The target is a type II toxin-antitoxin system RelE/ParE family toxin from Thalassospira, or possibly one domain of it.

Target sequence: MVIWSDHALSQLGQIHRYISETAPHYARHVSDTIADKSETLADFSARGRIVPEIGNPQIREIAVFSWRLIYQTDSGQTVIIAILHQRQSFTLPPTDND

Starting antibody Fv, numbered sequentially along each chain: VH: QVQLVQSGAEVKKPGSSVKVSCKASGGNIDKLALSWVRQAPGQGLEWMGWILHLLDRRNYAQKFQGRVIITADESSNTAYMELNSLKSEDTAVYYCAKDMQIEGRSTFFGRRRILDIWGQGTMVTVSS VL: DIVLTQTPLSLPVSLGDQASISCRSSQSLLDSDGDNYLHWYLQKPGQSPKLLIYKASNRASGVPDRFSGSGSGTDFTLKISRVEAEDLGVYFCSQANPGYGITFGAGTKLELK

The two are predicted to dock like this:
């Protein structure tokens, strides 16, 4: 089962709103595709490449359109932790895990 | 934990509309996938549609397409279900219910709904 | 559309009995992730439905272990090992298939003889 952090879910909402201003059908297509691709990570969490900015084999990414879908494996669970544009550098988000 | 509190019972005439509210507490309505389910007296459960407000996503059961409008208002943390052109057959208890979250995190995005928290229900009676 | 057929529609019991409720799906509910997306709800008289079992066999939070779910594909069973008074009500099976929304079985009324 794939879980989305609150931070990543907020980023998906921001991406959706951004695209929707000019192309609402395309925004839906992008959001649906990101969700579909994220579900594939439940079975094969190692398929993504290690995030080069981090270098931790438990923090990986896949590309979906021009977006980097960044995820972490944790105790057999896959957590989507961020979505960034392909030109952005990833830094670990401020933790709100309490 | 999330709680869902619905508006009170309503009596309506055929041809009119009803708008039922569902206020969330302990969670952000924007990030909850919410379904509306109804139950006619002595009958089973019937799914009407759902909303995920964060992504401006909603989907209606084919039976209700064109008559139902599901909305949400982040500022009041409240979702709404409006059913238009009421008939006597629409007499039912109307429930809002949220999709299951694991450790406060979303799963499935309206694809595989597991309704873990339900509102108390709102009786809507349509009588001529 | 996915049709869920529950049997029996009414199940009279005595307290302490074992109870078994069947749900049959018109299509397989086994997902490519290896999970069966079939859920069970209990609606007690005058109350909202309450989630009991999700994904065929997982008990929801606070559900006693006398409730168990089993099955795969198209055939699913809910069992209650020793019926208590608080277990009386209507049991619904449910599924949500992508693109079709949620469907429910017609319900099984668990009631005293």
């Amino acid at each position: 089962m794939v879980i989305w952090s609150d931070h990543a879910l907020s980023q998906l909402g921001q991406i959706h709103r951004y695209i929707s201003e000019t192309a609402p059908h395309y925004a839906r297509h992008v959001s649906d595709t990101i969700a579909d691709k994220s579900e594939t990570l439940a079975d094969f969490s190692a398929r993504g490449r290690i995030v080069p900015e981090i270098g931790n084999p438990q923090i990986r990414e896949i590309a979906v359109f021009s977006w980097r879908l960044i995820y972490q494996t944790d105790s057999g669970q896959t957590v989507i932790i961020a979505i960034l544009h392909q030109r952005q550098s990833f830094t670990l988000p401020p933790t709100d895990n309490d | 934990q999330v709680q869902l509190v619905q508006s009170g019972a309503e009596v309506k005439k055929p041809g009119s509309s009803v708008k039922v509210s569902c206020k969330a507490s302990g969670g952000n309505i924007d990030k909850l996938a919410l379904s509306w389910v109804r139950q006619a007296p002595g009958q089973g459960l019937e799914w009407m549609g759902w909303i995920l407000h964060l992504l401006d996503r909603r989907n209606y059961a084919q039976k209700f397409q064109g008559r139902v409008i599901i909305t949400a208002d982040e500022s009041s943390n409240t979702a709404y279900m409006e059913l238009n052109s009421l008939k006597s057959e629409d007499t039912a208890v109307y429930y809002c219910a949220k999709d299951m979250q694991i450790e406060g995190r979303s799963t499935f995005f309206g694809r595989r709904r597991i309704l873990d928290i339900w509102g108390q229900g709102t009786m809507v009676t349509v009588s001529s | 559309d996915i049709v869920l057929t529950q049997t029996p529609l009414s199940l009279p019991v005595s307290l302490g009995d074992q109870a078994s409720i069947s749900c049959r799906s018109s299509q397989s509910l086994l997902d490519s992730d290896g999970d069966n997306y079939l859920h069970w709800y209990l609606q007690k008289p005058g109350q909202s439905p309450k989630l009991l079992i999700y994904k065929a066999s997982n008990r929801a939070s606070g559900v006693p272990d006398r409730f168990s779910g089993s099955g795969s594909g198209t055939d699913f069973t809910l069992k209650i090992s020793r019926v208590e008074a608080e277990d009386l009500g209507v049991y619904f099976c449910s599924q949500a298939n992508p693109g079709y929304g949620i469907t429910f079985g017609a319900g099984t009324k668990l009631e005293l003889k």

The structures and changes in binding described here are all computed, and none is measured.

## Trial 1: VH 57

The swap VH R57->E, in CDR-H2, ranks far worse than the starting design. The arginine forms a salt bridge with target D32, despite sitting near the positive target R28. With glutamate, the model cannot place the antibody reliably. The likely problem is that an attraction to D32 becomes a repulsion.

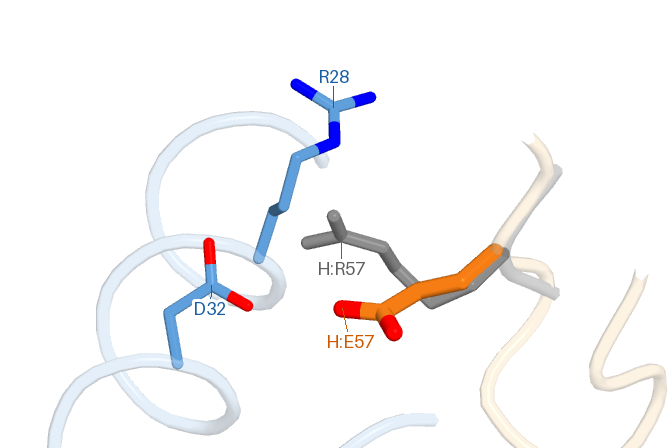
VH R57->E overlaid on the earlier pose near target R28 and D32, with the old side chain gray, the new one orange and target residues blue. Throughout, dashed lines are the polar contacts of just the one model drawn; the text counts only contacts that most of the models share.

## Trial 2: VH 54

With VH L54->F, also in CDR-H2, predicted binding is sharply reduced. The leucine rests against L9 and G13 on the target's first helix. Glycine has no side chain, so a neighbor can lie close to the helix there, and a rigid ring may be too bulky for that fit. No trustworthy pose emerges to check this.

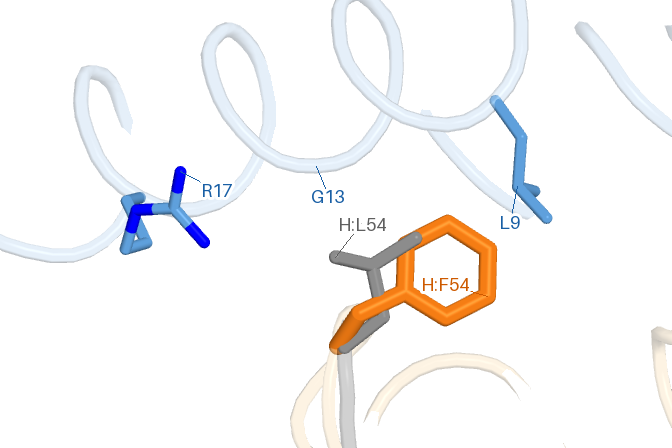
VH L54->F overlaid on the earlier pose, with target L9, G13 and R17.

## Trial 3: VH 109 and 111

Together, VH F109->L and R111->K in CDR-H3 rank better. The phenylalanine touches target W4, L9, L12 and A35, while the smaller leucine keeps only W4 and A35. The lysine preserves the salt bridge to target D36 but gives up the arginine's contact with target E39. VH R105 also loses touch with target W4.

These losses don't explain the gain, and neither swap can be credited alone. Both carry forward in the new running best.

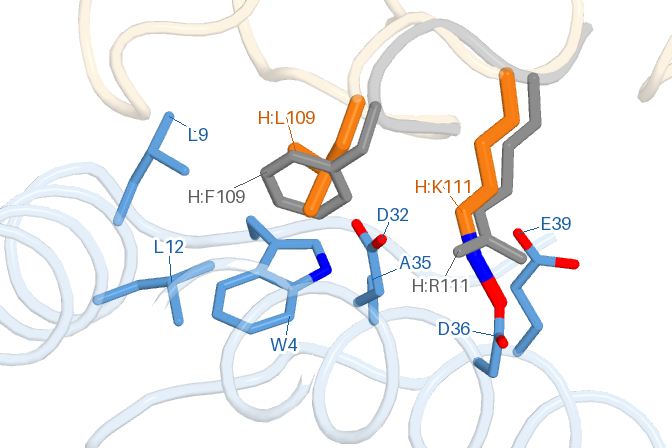
VH F109->L and R111->K beside target W4, L9, L12, A35, D36 and E39.

## Trial 4: VH 54 and 55

Pairing VH L54->F with L55->I is computed to be unfavorable. The phenylalanine still meets target L9 and G13. The isoleucine, like the leucine before it, lies against target L12, H16 and S31 and keeps a backbone hydrogen bond with H16.

Farther away, VH K31 loses target L9 and VH I102 loses target I3, while the gains include a salt bridge from VH R57 to target D36. The swaps may disturb how the antibody sits, though this mixed picture gives no clear cause.

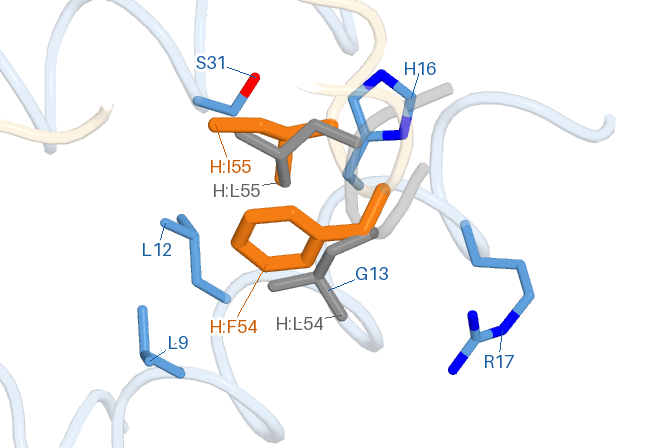
VH L54->F and L55->I with target L9, L12, G13, H16 and S31.

## Trial 5: VH 30 and 54

Predicted binding is essentially unchanged by VH D30->N with L54->I. Position 30, in CDR-H1, has no lasting contact with the target as either residue. Isoleucine at 54 covers target L9 and G13 just as leucine does, and contact with target H16 shifts from the side of VH L55 to VH D56. An aliphatic side chain of the same size seems tolerated at 54, but neither swap is kept.

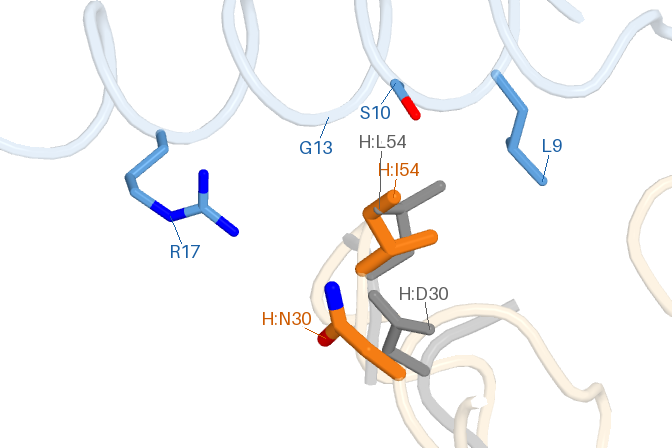
VH D30->N and L54->I, shown with target L9, S10, G13 and R17.

## Trial 6: VH 102 and 109

The CDR-H3 combination VH I102->V and L109->Y ranks worse. The shorter valine only grazes target M1 and I3, where isoleucine makes firm contact. The tyrosine keeps target A35 but leaves W4, instead leaning on target D32 and hydrogen bonding to it. Trading nonpolar contact for a polar bond may be a poor exchange here, though either swap could be responsible.

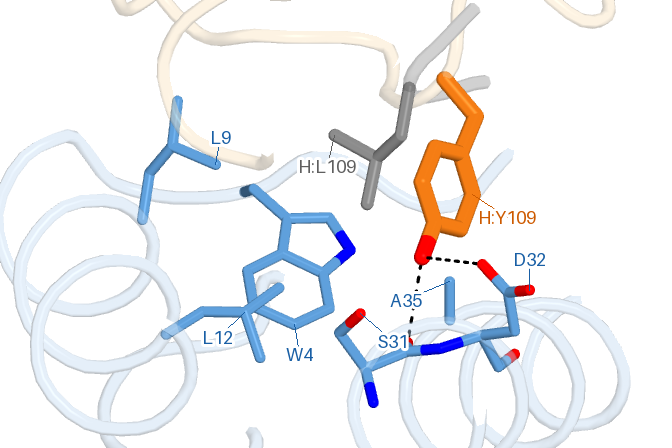
VH L109->Y among target W4, L9, L12, D32 and A35.

## Trial 7: VH 54 and 55

VH L54->V plus L55->R is computed to be strongly unfavorable. The two leucines cover target L9, L12, G13, H16 and S31, and without them the model finds no dependable arrangement of the complex. Valine shortens one side chain and arginine brings charge to a largely nonpolar patch, so both are plausible causes.

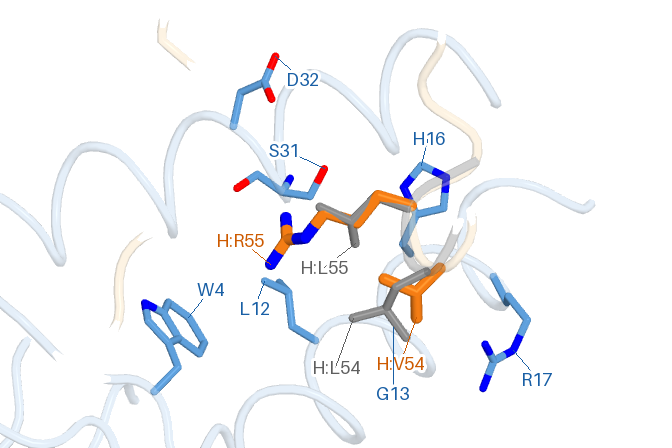
VH L54->V and L55->R overlaid on the earlier pose, near target L12, G13, H16 and S31.

## Trial 8: VH 54

On its own, VH L54->R ranks far below the running best. Again the pose is too uncertain to read. A long, charged side chain probably suits the close fit against target L9 and G13 poorly, and it would also bring positive charge near target R17.

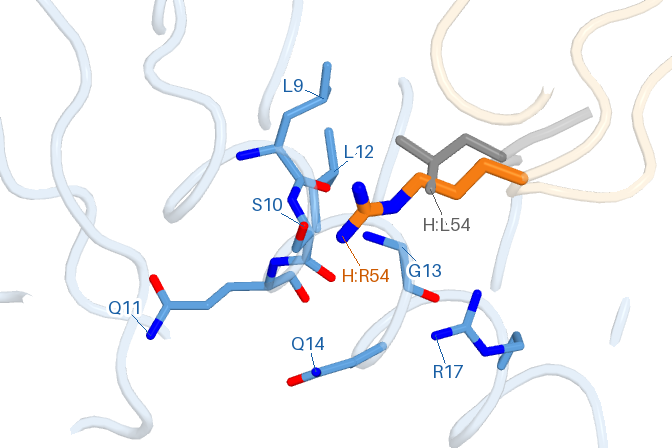
VH L54->R overlaid on the earlier pose, beside target L9, G13 and R17.

## Trial 9: VH 106

Predicted binding is greatly reduced by VH S106->P in CDR-H3. The serine's main chain forms a hydrogen bond with the main chain of W4, in the target's N-terminal loop. Proline touches target W4 and L9, but that bond disappears, as does the contact between VH T107 and target M1. Proline lacks an amide hydrogen and restricts the backbone, and either property could break the pairing.

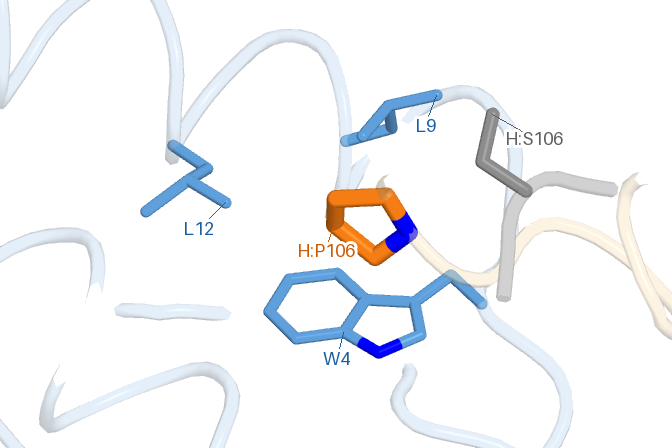
VH S106->P with target W4, L9 and L12, the old binder overlaid on the new pose.

## Trial 10: VH 106

VH S106->G ranks worse than the running best. Glycine could in principle make the same backbone bond to target W4, yet it holds no stable contact at all. Its neighbors let go too, VH R105 from target I3 and VH T107 from target M1. The added flexibility may leave this stretch of CDR-H3 less able to hold its shape.

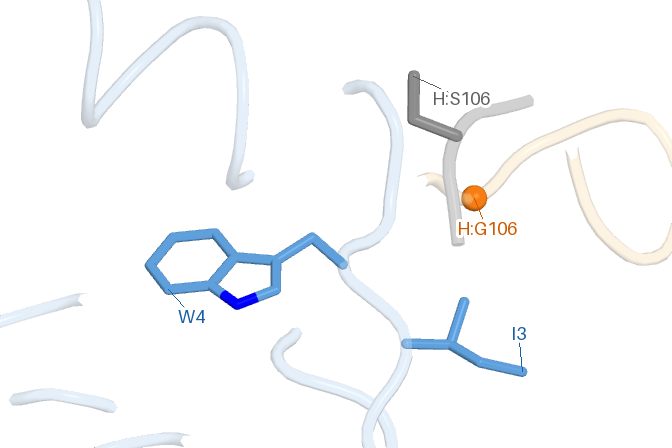
VH S106->G with target I3 and W4, the old binder overlaid on the new pose.

## Trial 11: VH 105

The CDR-H3 swap VH R105->D is computed to be highly unfavorable. The arginine lies against target I3, whereas the aspartate merely brushes target E39 in a shifted pose. VH F108 picks up target W4 and L9, but the backbone bond from VH S106 to W4 is lost, along with contacts to target M1 and I3. Arginine's long carbon chain probably provides packing that a short acid cannot.

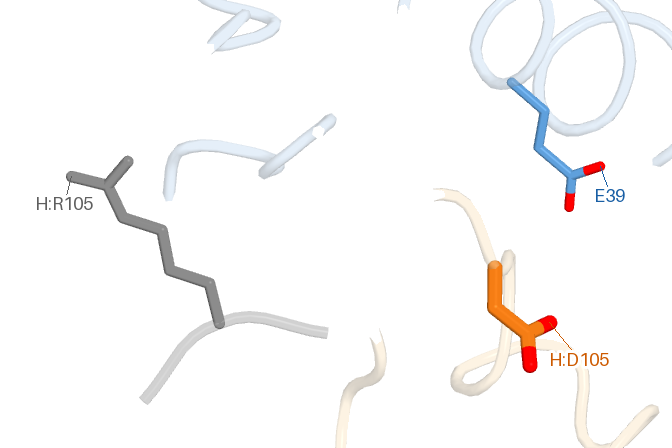
VH R105->D with target E39, the old binder overlaid on the new pose.

## Trial 12: VH 109

With VH L109->M, predicted binding is reduced. Methionine reaches the same target residues, W4 and A35, and VH K31 even gains contact with target D6, so the contacts don't account for the drop. Perhaps leucine's branched shape fits this spot better than a flexible, unbranched chain.

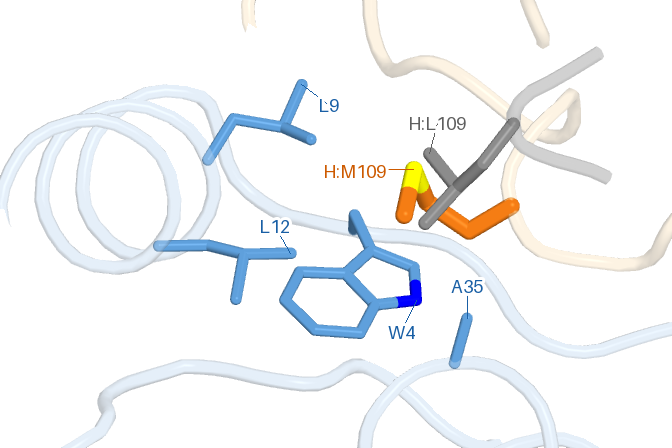
VH L109->M beside target W4, L9, L12 and A35.

## Trial 13: VH 105 and 109

The variant with VH R105->W and L109->I ranks much worse. The pose moves, and the tryptophan settles against target W4, L9 and L12, away from the arginine's partner, target I3. The isoleucine leaves target W4 and A35 and only skims D32. The VH S106 backbone bond and the VH T107 contact with target M1 both vanish. Whichever swap drives this, the new packing appears not to make up for displacing the loop.

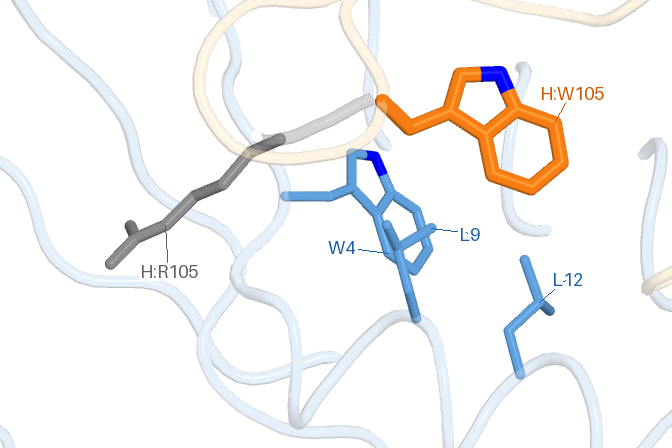
VH R105->W with target W4, L9 and L12, the old binder overlaid on the new pose.

## Trial 14: VH 106

Predicted binding is improved by VH S106->Y. Tyrosine keeps the backbone bond to target W4, lays its ring against target D6 and L9, and adds a hydrogen bond to D6. Elsewhere, VH K111 gains a salt bridge to target E39, and VH I102 loses target I3.

Unlike proline and glycine, tyrosine preserves the main-chain pairing while adding side-chain contacts, which probably explains the gain. The swap joins the running best.

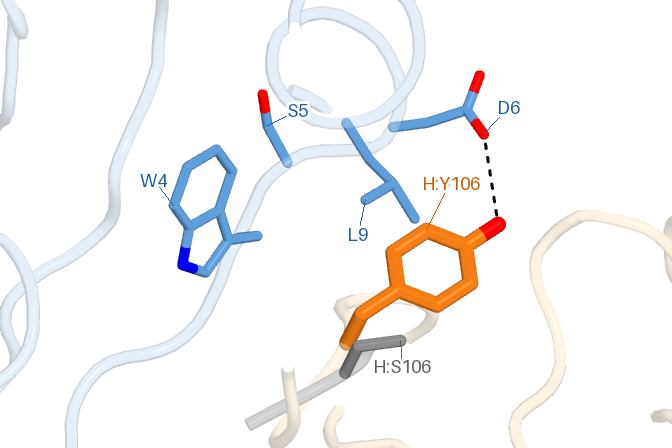
VH S106->Y with target W4, S5, D6 and L9.

## Trial 15: VH 54

Made in the design that now carries VH Y106, VH L54->F ranks far worse. The ring still touches target L9 and G13. However, VH K31 loses its packing against target L9 and S10, and VH Y106 loses its hydrogen bond to target D6. This suggests that the extra bulk unsettles neighbors on the same helix, in keeping with the poorer ranking of the earlier F54 variants.

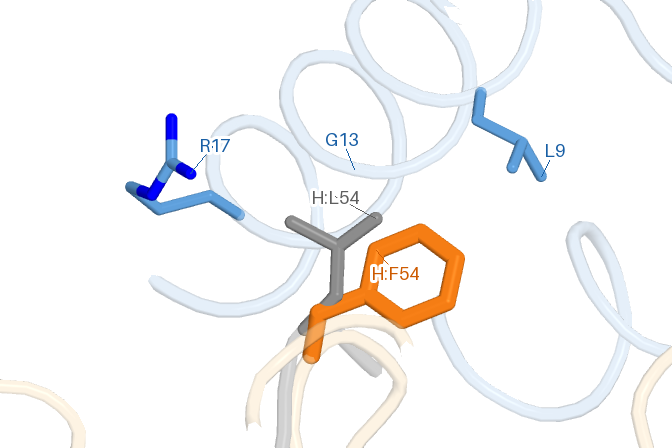
VH L54->F against target L9, G13 and R17.

## Trial 16: VH 56

VH D56->Y, in CDR-H2, is computed to be very unfavorable. The aspartate has only faint contact with target H16 and R28. Tyrosine presses more firmly on H16, while the salt bridge between VH K111 and target E39 is lost. Removing a negative charge near R28 may be costly, although the contacts hardly explain so large a drop.

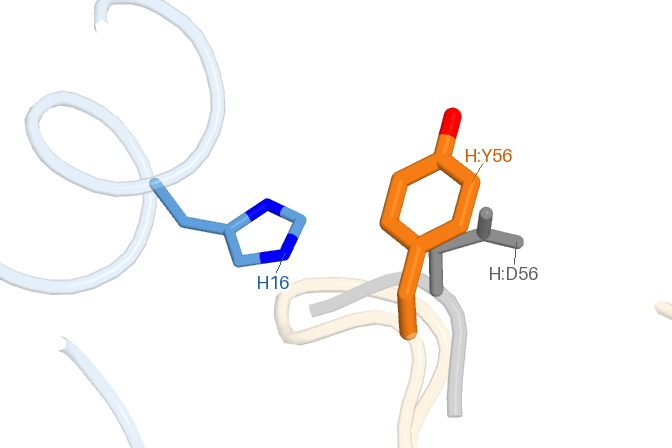
VH D56->Y next to target H16.

## Trial 17: VH 108

The swap VH F108->G, in CDR-H3, ranks better. In the running best, the phenylalanine has no persistent target contact, and the glycine only lightly touches target V2 and E39. The larger changes are in CDR-L1: VL S32 gains a hydrogen bond to target D43, and VL D33 gains one to the backbone of target M1. VH K111 loses its bridge to target E39. Removing an idle ring may let VL approach more closely, and the swap is kept.

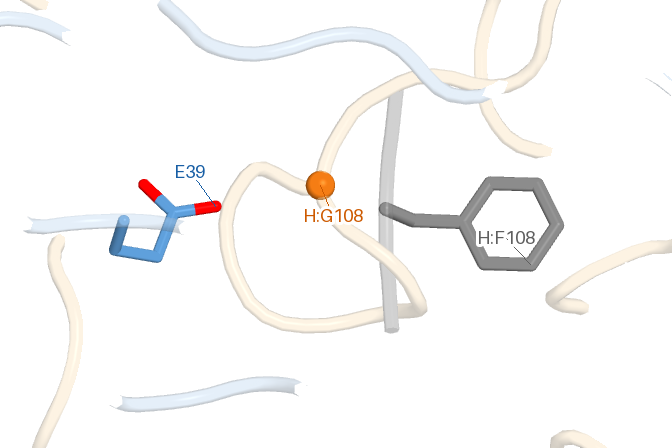
VH F108->G near target E39.

## What the target wants

The best design overall carries VH S106->Y, F108->G, F109->L and R111->K. It ranks far better than the start, and its interface is predicted with confidence.

Final sequence: VH: QVQLVQSGAEVKKPGSSVKVSCKASGGNIDKLALSWVRQAPGQGLEWMGWILHLLDRRNYAQKFQGRVIITADESSNTAYMELNSLKSEDTAVYYCAKDMQIEGRYTGLGKRRILDIWGQGTMVTVSS VL: DIVLTQTPLSLPVSLGDQASISCRSSQSLLDSDGDNYLHWYLQKPGQSPKLLIYKASNRASGVPDRFSGSGSGTDFTLKISRVEAEDLGVYFCSQANPGYGITFGAGTKLELK

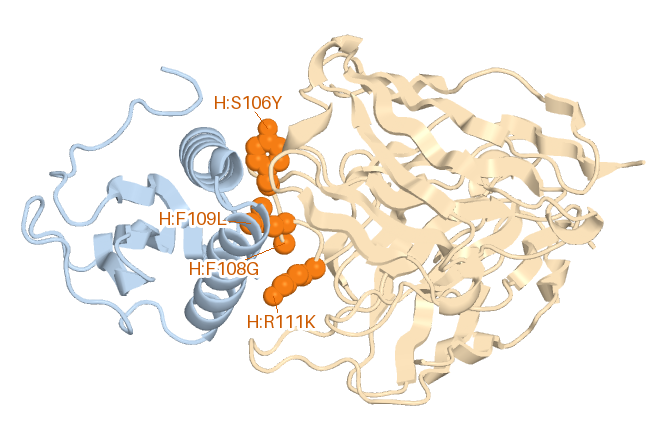
The whole final complex, with the target pale blue, the binder pale orange and side chains that differ from the start as orange spheres.

The predictions favor a CDR-H3 that stays paired with the target's N-terminal loop. VH 106 should keep its backbone bond to target W4, and tyrosine does so while also reaching target D6 and L9. Beside it, VH R105 lies on target I3, W4 and V79, and VH T107 on target M1. Leucine is favored at VH 109, against target W4 and A35, and glycine over phenylalanine at VH 108.

Along the target's first helix, the predictions favor medium-sized aliphatic side chains: leucine or perhaps isoleucine at VH 54, and leucine at VH 55. Around them, the final model pairs opposite charges. VH K31 meets target D6, VH D56 meets R28 and framework VH E74 meets R17, while VH R57, K111 and R112 face the target's acidic D32, D36 and E39. VL S32 and D33 add hydrogen bonds, though several of these polar contacts were never tested by a swap.

The predictions argue against phenylalanine or arginine at VH 54, tyrosine at VH 56, an acid at VH 57 or 105, proline or glycine at VH 106, and methionine at VH 109. Added contacts tend to be a poor bargain when they cost the backbone pairing with target W4.